Interviewer: The target is a YlbF family regulator from Coprobacillaceae, possibly one domain of it: MNEKIDNLVCAIKEDQRYINFIEASKLLEREDVHQLLIQYQTVLSKLNELKQFDQYIDNSKIRKELKDIKMQMASDDIIQNYYQCYHELNDLLAHVTHIVFNGISDSLDMTGINL
The starting design is a nanobody: QVQLVESGGGLVQAGGSLRLSCAASGRGSYFDVMAWFRQAPGKEREFVAAVRRGGGTNYADSVKGRFTISRDNAKNTVFLQMNSLKPEDTAVYYCAAVYFVEGDLDEEDYDYWGQGTQVTVSS

In silico complex, binder last:
């Protein structure tokens, strides 16, 4: 069992989608991109803190600030390429999971189970 | 300036089907989440369905099994296939979208909204 799991992990790591994701992740370390991501996390944390402790306070100003930062991130090619690569890798992993579940389900009557 | 434009609404008899579309245009890339909300006359707007960039979906209990949300990432478009329509599905349907999300989404977390398209289901 462990050898077969190791073979699957190796096959995933050799897939171009995994390689693309790893390379895209390295580009996020560029200083201007990194600072924009820090700014995003700082404002998001402030919003989440306000929502958790005082649900009656108007947080529309913070939400507008967050929206402006998200628009800057959406226009940044490095950040957008990262999310594209992330989603492509995630699609691969979901497909692998689906194949495994279908392989097990063919041997069992799993009628009515929603995967 | 981001714009969401809904289409596909109309009048349909109970038991019928409609397919709504919402095209996103403007500056920026794909939204992380695109969703449909609806508002019946005299009622609060309510969540209908959402789809993530990667394909994950979520539905309100009242529409589960009857409605299917999907998206075409290349066209920046979300669809809502509505089957087995009931008079209580009569509402203005709004497309909504958001960049980058963490955790569960509330209605106020959606950054962009369309103008809405009317769906009327007659008995």
């Amino acid at each position: 069992m462990n050898e077969k799991i190791d073979n699957l992990v190796c096959a995933i790591k050799e897939d171009q989608r995994y390689i693309n994701f790893i390379e895209a992740s390295k580009l996020l370390e560029r200083e201007d991109v990194h600072q924009l991501l820090i700014q995003y996390q700082t404002v998001l944390s402030k919003l989440n803190e306000l929502k958790q402790f005082d649900q009656y306070i108007d947080n529309s100003k913070i939400r507008k600030e967050l929206k402006d930062i998200k628009m800057q991130m959406a226009s940044d090619d490095i950040i957008q390429n990262y999310y594209q690569c992330y989603h492509e890798l995630n699609d691969l992993l979901a497909h692998v999971t689906h194949i495994v579940f279908n392989g097990i389900s063919d041997s069992l009557d799993m009628t009515g189970i929603n995967l | 300036q981001v714009q969401l434009v809904e289409s596909g609404g109309g009048l349909v008899q109970a038991g019928g089907s409609l397919r709504l579309s919402c095209a996103a245009s403007g500056r920026g890339s794909y939204f992380d989440v695109m969703a449909w909300f609806r508002q019946a006359p005299g009622k609060e707007r309510e969540f209908v369905a959402a789809v993530r960039r990667g394909g994950g979906t979520n539905y309100a209990d009242s529409v589960k099994g009857r409605f299917t949300i999907s998206r075409d990432n290349a066209k920046n478009t979300v669809f809502l296939q509505m089957n087995s329509l009931k008079p209580e599905d009569t509402a203005v349907y709004y497309c909504a979208a958001v960049y980058f999300v963490e955790g569960d989404l509330d209605e106020e977390d959606y950054d962009y909204w369309g103008q809405g398209t009317q769906v009327t289901v007659s008995s």
Structures and outcomes here are all computed, not measured, so experiments might show different effects on binding. Numbering runs straight along each chain. The first design carries V98I and Y99P, both in CDR3. Is the target predicted to be bound less tightly after them?

Designer: In the parent sequence, V98 only grazes the target's K70. Y99 packs against A74 and makes a hydrogen bond to K70 through its own backbone. The prediction is yes, less tightly, so the parent stays. The model finds no reliable placement for the new residues. Proline has no backbone NH to offer and lacks tyrosine's ring, which may contribute, but the two mutations aren't separated.

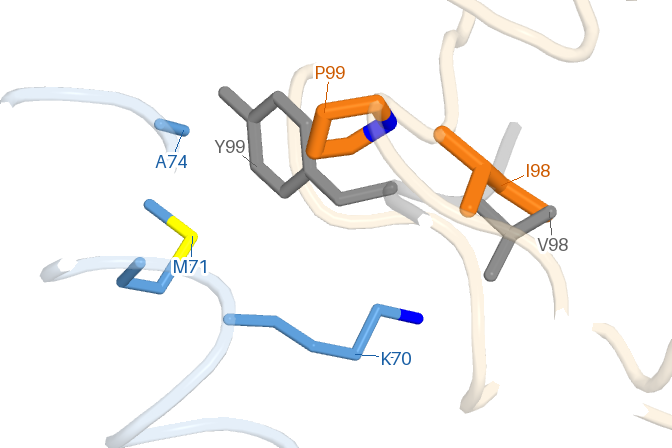
Close-up of V98I and Y99P near K70, M71 and A74 of the target, with old side chains gray, new ones orange and target residues blue. In every panel, a dashed line is a polar contact in that particular model; some don't hold up in repeat predictions, and the text doesn't count them.

Interviewer: Next, S29F and D32E in CDR1. I need a binder predicted to be at least as good as the parent sequence. Does this one clear that bar?

Designer: S29 lightly touches the target's Q80, and D32 lightly touches H87. The design is predicted to clear the bar and surpass it, so both mutations are carried forward. F29 now packs on Q80, N81 and Q84, while E32 still just grazes H87. The whole pose shifts too. A large aromatic ring probably covers more surface than serine can, though the pair was tested together.

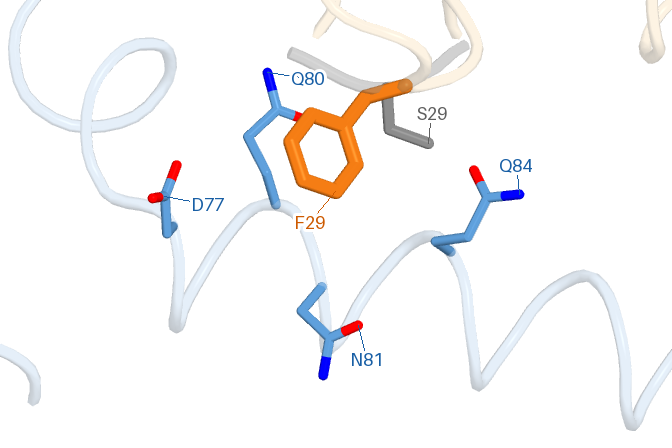
Close-up of S29F near D77, Q80, N81 and Q84, with the old binder laid onto the new pose.

Interviewer: Now D109Q and Y112W in CDR3. Are they predicted to strengthen or weaken the complex?

Designer: D109 forms salt bridges with the target's K51 and R63, plus a backbone hydrogen bond to K70. Y112 packs on M71. The model expects the pair to weaken the complex badly, and the parent sequence stands. Neither new residue gets a dependable pose, so there are no contacts to explain the drop.

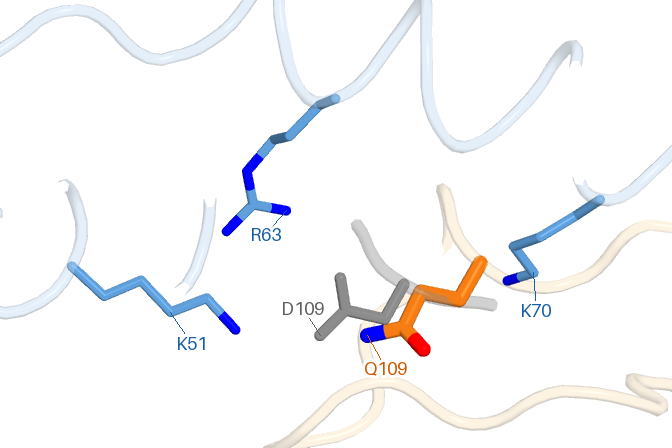
Close-up of D109Q near K51, R63 and K70.

Interviewer: F29E in CDR1 with D106S in CDR3: is this expected to improve binding, or is it a liability?

Designer: F29 covers Q80, N81 and Q84, and D106 forms salt bridges with K51 and R63. Together the mutations are a predicted liability, and they are dropped. E29 and S106 hold no steady contact with the target, and the pose shifts. The binder's R27 also loses its salt bridge to D77. Glutamate lacks the ring and serine lacks the charge, so either loss could matter.

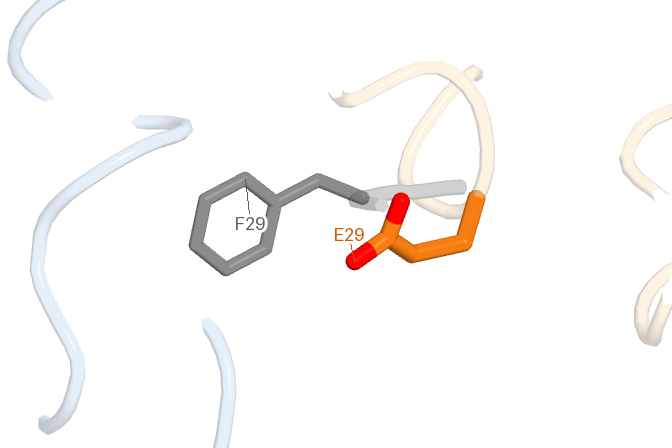
Close-up of F29E, with the old binder laid onto the new pose and no target residue close enough to be drawn.

Interviewer: What about R27K and E32G, both in CDR1? Is predicted binding lower or higher?

Designer: R27 makes a salt bridge with the target's D77, and E32 brushes H87. Binding is predicted to be lower, so the parent remains. K27 merely grazes Q80, and G32 touches nothing steadily. Some CDR3 contacts disappear as well, including the backbone hydrogen bond from F100 to K70. Lysine keeps the positive charge, so charge alone doesn't seem to preserve arginine's contact.

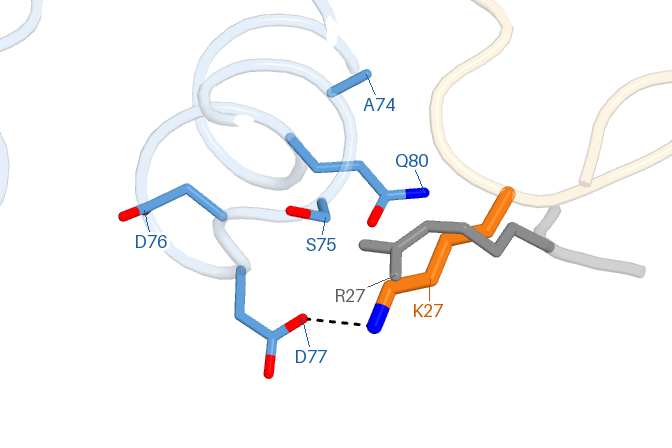
Close-up of R27K near A74, S75, D76, D77 and Q80.

Interviewer: Take F29I in CDR1 and Y99F in CDR3. Does the model expect the target to be held less tightly?

Designer: F29 packs on Q80, N81 and Q84, while Y99 packs on A74 and Q80. Yes, the predicted binding is less tight, and neither mutation is kept. I29 makes only slight contact with A74 and Q80. F99 still packs well, on M73, Q80 and Y83. Isoleucine is smaller than phenylalanine and not aromatic, which may explain the poorer cover at 29.

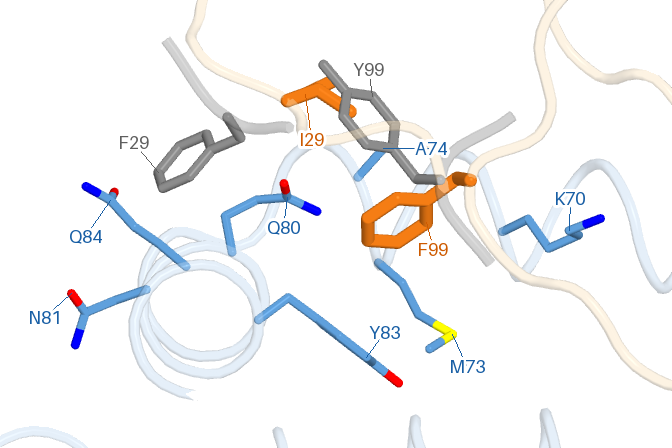
Close-up of F29I and Y99F near K70, M73, A74, Q80, N81, Y83 and Q84.

Interviewer: G28A in CDR1 and D109F in CDR3. Is this design predicted at least to match the parent sequence?

Designer: G28 just touches Q84. D109 has its salt bridges to K51 and R63 and its backbone bond to K70. The prediction is a match, with no real gain, so the parent stays. F109 only skims K70, and A28 has no steady contact. Elsewhere, E102 gains a salt bridge with K70, which may compensate for the lost charge pairing.

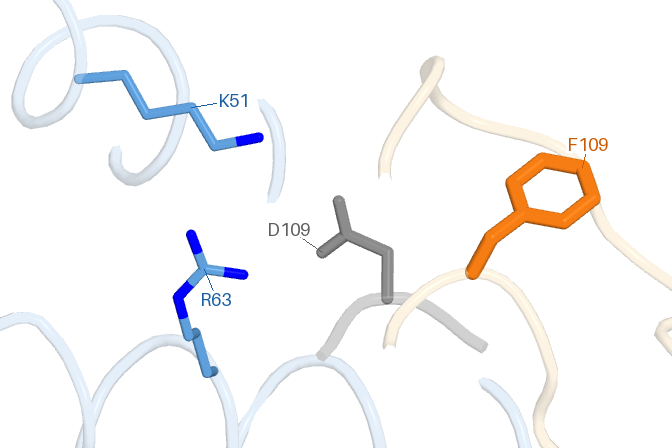
Close-up of D109F near K51 and R63.

Interviewer: F29S and Y30S put two serines side by side in CDR1. Are they predicted to strengthen or weaken the complex?

Designer: F29 covers Q80, N81 and Q84. Y30 packs on Q84 and H87 and makes a backbone hydrogen bond to Q84. The complex is predicted to be far weaker, and the parent is unchanged. No trustworthy pose emerges. Swapping two aromatic rings for small polar side chains probably strips away much of the packing here.

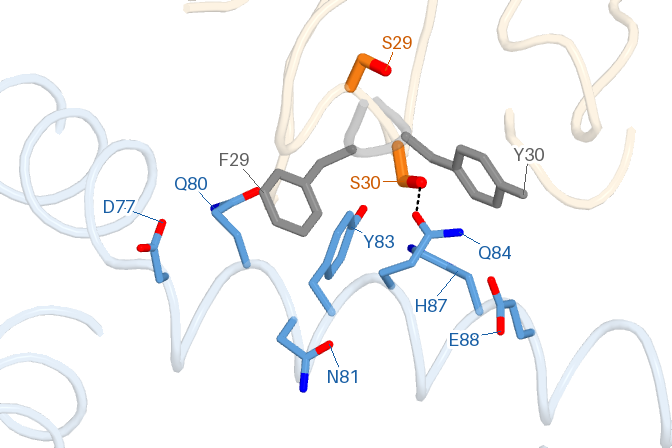
Close-up of F29S and Y30S near D77, Q80, N81, Y83, Q84, H87 and E88.

Interviewer: In CDR3, F100Q and D111E. Predicted improvement or liability?

Designer: F100 sits among K70, M73, A74, I79 and Y83, with a backbone hydrogen bond to K70. D111 packs on M71 and forms a salt bridge with K70. The model calls the pair a serious liability, so it goes no further. It gives no reliable pose. Glutamate keeps the negative charge at 111, so the loss of the ring at 100 is the plainer suspect, though unproven.

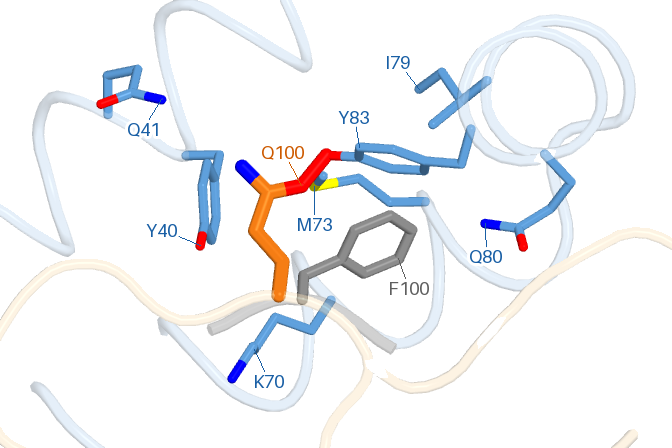
Close-up of F100Q near Y40, Q41, K70, M73, I79, Q80 and Y83.

Interviewer: Y30N in CDR1 and R53Y in CDR2. Is predicted binding lower or higher?

Designer: Y30 packs on Q84 and H87 and has a backbone hydrogen bond to Q84. R53 packs on H87 and hydrogen-bonds to it. Binding is predicted to be higher, and both mutations join the parent sequence. N30 keeps the backbone bond and adds a side-chain one to Q84. Y53 packs on H87 and D91 and hydrogen-bonds to D91. Tyrosine's mix of ring and hydroxyl plausibly suits this patch, even though R27 loses its salt bridge with D77.

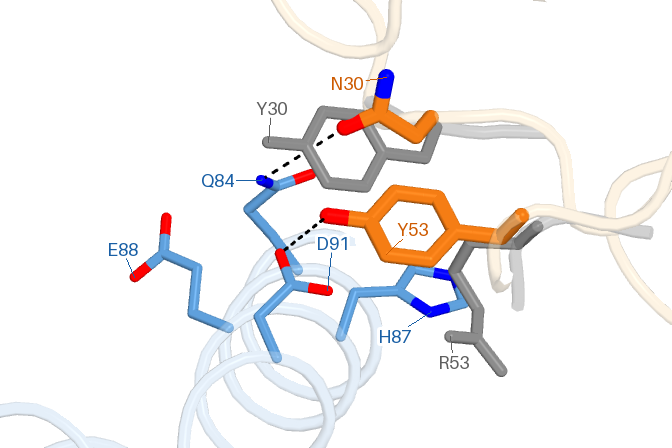
Close-up of Y30N and R53Y near Q84, H87, E88 and D91.

Interviewer: From that new parent, Y53H in CDR2 and D109W in CDR3. Is the target predicted to be bound less tightly?

Designer: Y53 has its contacts with H87 and D91, and D109 now has a salt bridge with R63 only. Less tightly, the model predicts, so the parent holds. H53 keeps H87 but loses D91. W109 packs on L44 and L66 instead of pairing with R63. Histidine's smaller ring may reach less of the surface, but the tryptophan could equally be responsible.

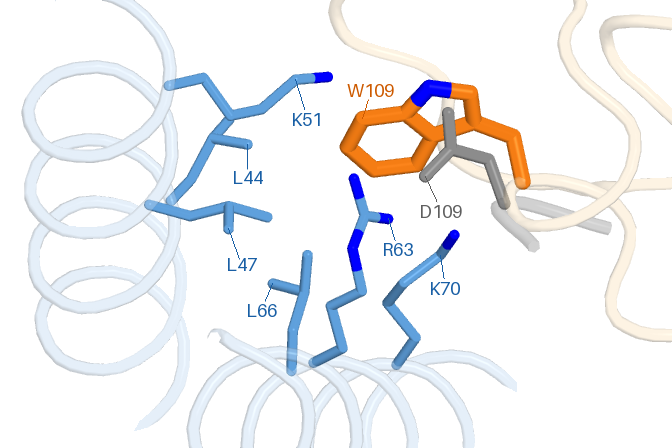
Close-up of D109W near L44, L47, K51, R63, L66 and K70.

Interviewer: F29I returns, this time with E108D in CDR3. Is it predicted to clear the parent's bar?

Designer: F29 now packs on A74, Q80 and Y83, and E108 packs on R63 with a salt bridge. The design is predicted to fall short, and the parent stays. I29 keeps Q80 and Y83 but loses A74, while D108 hardly reaches R63. Aspartate has the same charge on a shorter side chain, which fits the reduced contact.

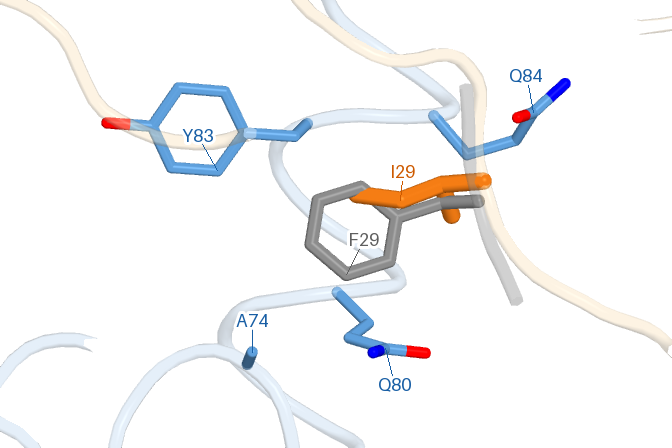
Close-up of F29I near A74, Q80, Y83 and Q84.

Interviewer: Two CDR3 mutations next, F100Y and D106E. Are they predicted to strengthen or weaken the complex?

Designer: F100 packs on K70, M73, A74, I79 and Y83, and D106 has a salt bridge with R63. The complex is predicted to be stronger, so both are carried forward. Y100 still packs on K70, M73 and Y83, and its side chain now hydrogen-bonds to Q80 and to the backbone of M73 and A74. E106 is only loosely near K51 and R63. The added hydroxyl, on a ring that is kept, is a likely benefit, though the pair isn't separated. R27 also regains its salt bridge with D77.

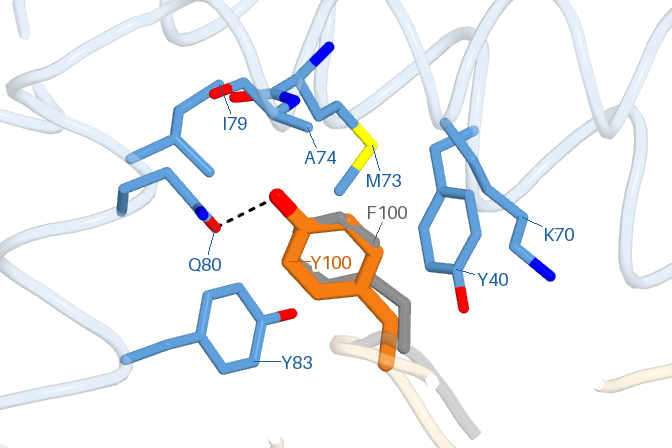
Close-up of F100Y near Y40, K70, M73, A74, I79, Q80 and Y83.

Interviewer: R27S in CDR1 and Y100K in CDR3. Predicted improvement or liability?

Designer: R27 pairs with D77, packs on S75 and hydrogen-bonds to the backbone of A74 and S75. Y100 has the contacts just described. This is predicted to be a severe liability, and the parent is retained. S27 touches nothing steadily. K100 packs on Y40 and M73, hydrogen-bonds to Y83, and bonds to K70 through its backbone, but the pose shifts. Lysine, like glutamine earlier, lacks the aromatic ring, and serine lacks arginine's charge, so either change may contribute.

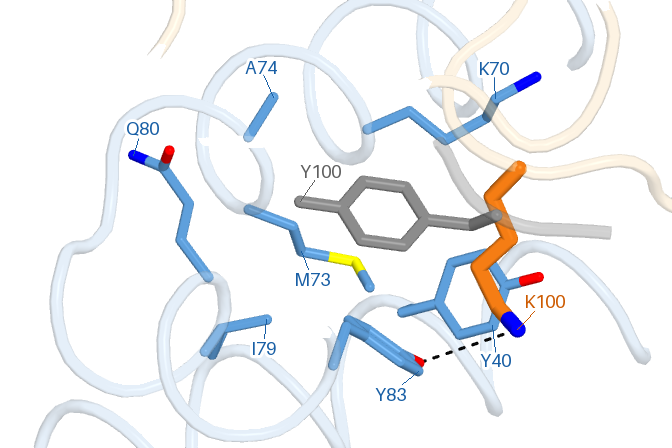
Close-up of Y100K near Y40, K70, M73, A74, I79, Q80 and Y83.

Interviewer: F29G in CDR1 with Y53I in CDR2. Is predicted binding lower or higher?

Designer: F29 packs on Q80 and N81, and Y53 packs on H87 and E88. Binding is predicted to be much lower, so the parent is untouched. G29 has only a backbone-to-backbone hydrogen bond with A74, and I53 keeps H87 alone. R27 loses its contacts with A74, S75 and D77 too. Glycine has no side chain to cover the surface, a probable part of the loss.

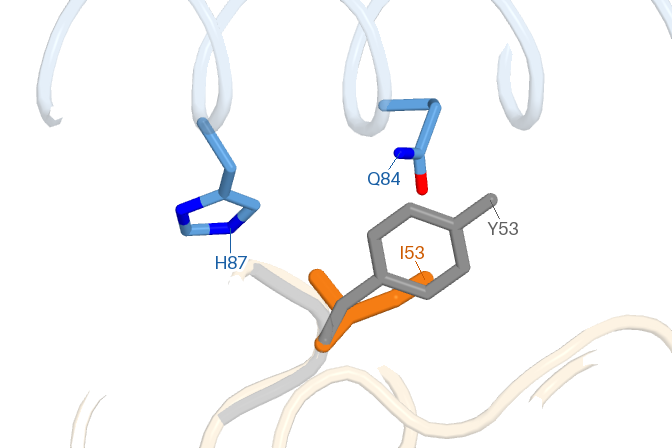
Close-up of Y53I near Q84 and H87, with the old binder laid onto the new pose.

Interviewer: And N30D in CDR1 with D109E in CDR3? Is the target predicted to be bound less tightly?

Designer: N30 packs on Q84 and hydrogen-bonds to it through both backbone and side chain. D109 forms a salt bridge with R63. Yes, far less tightly, according to the prediction, and neither mutation is adopted. There is no dependable pose to inspect. D109E preserves the charge, so a lost charge at 109 can't be the reason; the cause stays open.

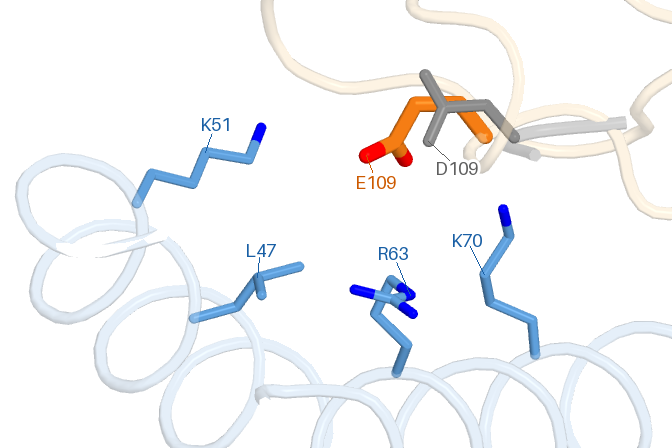
Close-up of D109E near L47, K51, R63 and K70.

Interviewer: So which design finishes best?

Designer: The one carrying S29F, Y30N, D32E, R53Y, F100Y and D106E, predicted to be far better than the start: QVQLVESGGGLVQAGGSLRLSCAASGRGFNFEVMAWFRQAPGKEREFVAAVRYGGGTNYADSVKGRFTISRDNAKNTVFLQMNSLKPEDTAVYYCAAVYYVEGDLEEEDYDYWGQGTQVTVSS

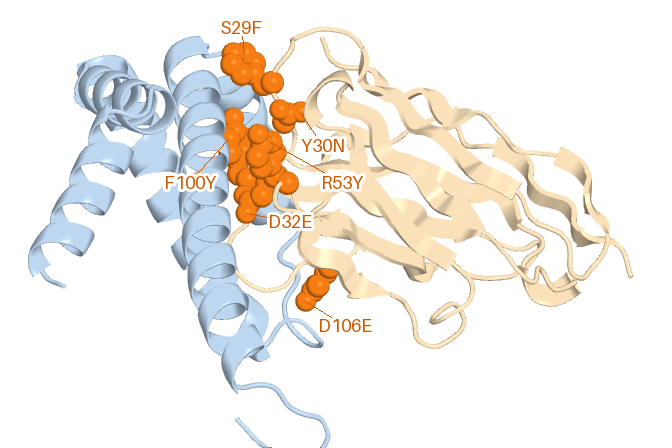
The whole final complex, with the target pale blue, the binder pale orange and the side chains that differ from the start as orange spheres.

Interviewer: What does this target want from a binder?

Designer: The predictions favor aromatic side chains at three positions. At 29, phenylalanine covers Q80 and N81; serine, glutamate, isoleucine and glycine all appear in designs predicted to be weaker. At 100, tyrosine combines packing with hydrogen bonds, while designs with glutamine or lysine are predicted to fare badly. At 53, tyrosine sits on H87 and E88, and designs with histidine or isoleucine are predicted to come out behind.

Around these, the predictions favor arginine at 27, facing D77, and asparagine at 30, bonded to Q84. Keeping tyrosine at 99 also looks sensible. Acidic residues at 108, 109 and 111 face the target's basic R63 and K70, but charge isn't the whole story: E108D and D111E appear only in designs predicted to be weaker. Position 109 is the least clear, since the design with phenylalanine there roughly breaks even, while glutamine, tryptophan and glutamate sit in pairs predicted to lose.

What to avoid, on these predictions, is small or non-aromatic replacements at 29, 53 and 100, and the loss of arginine at 27. Every design changed two residues at once, so these are leanings, not proof for any single mutation.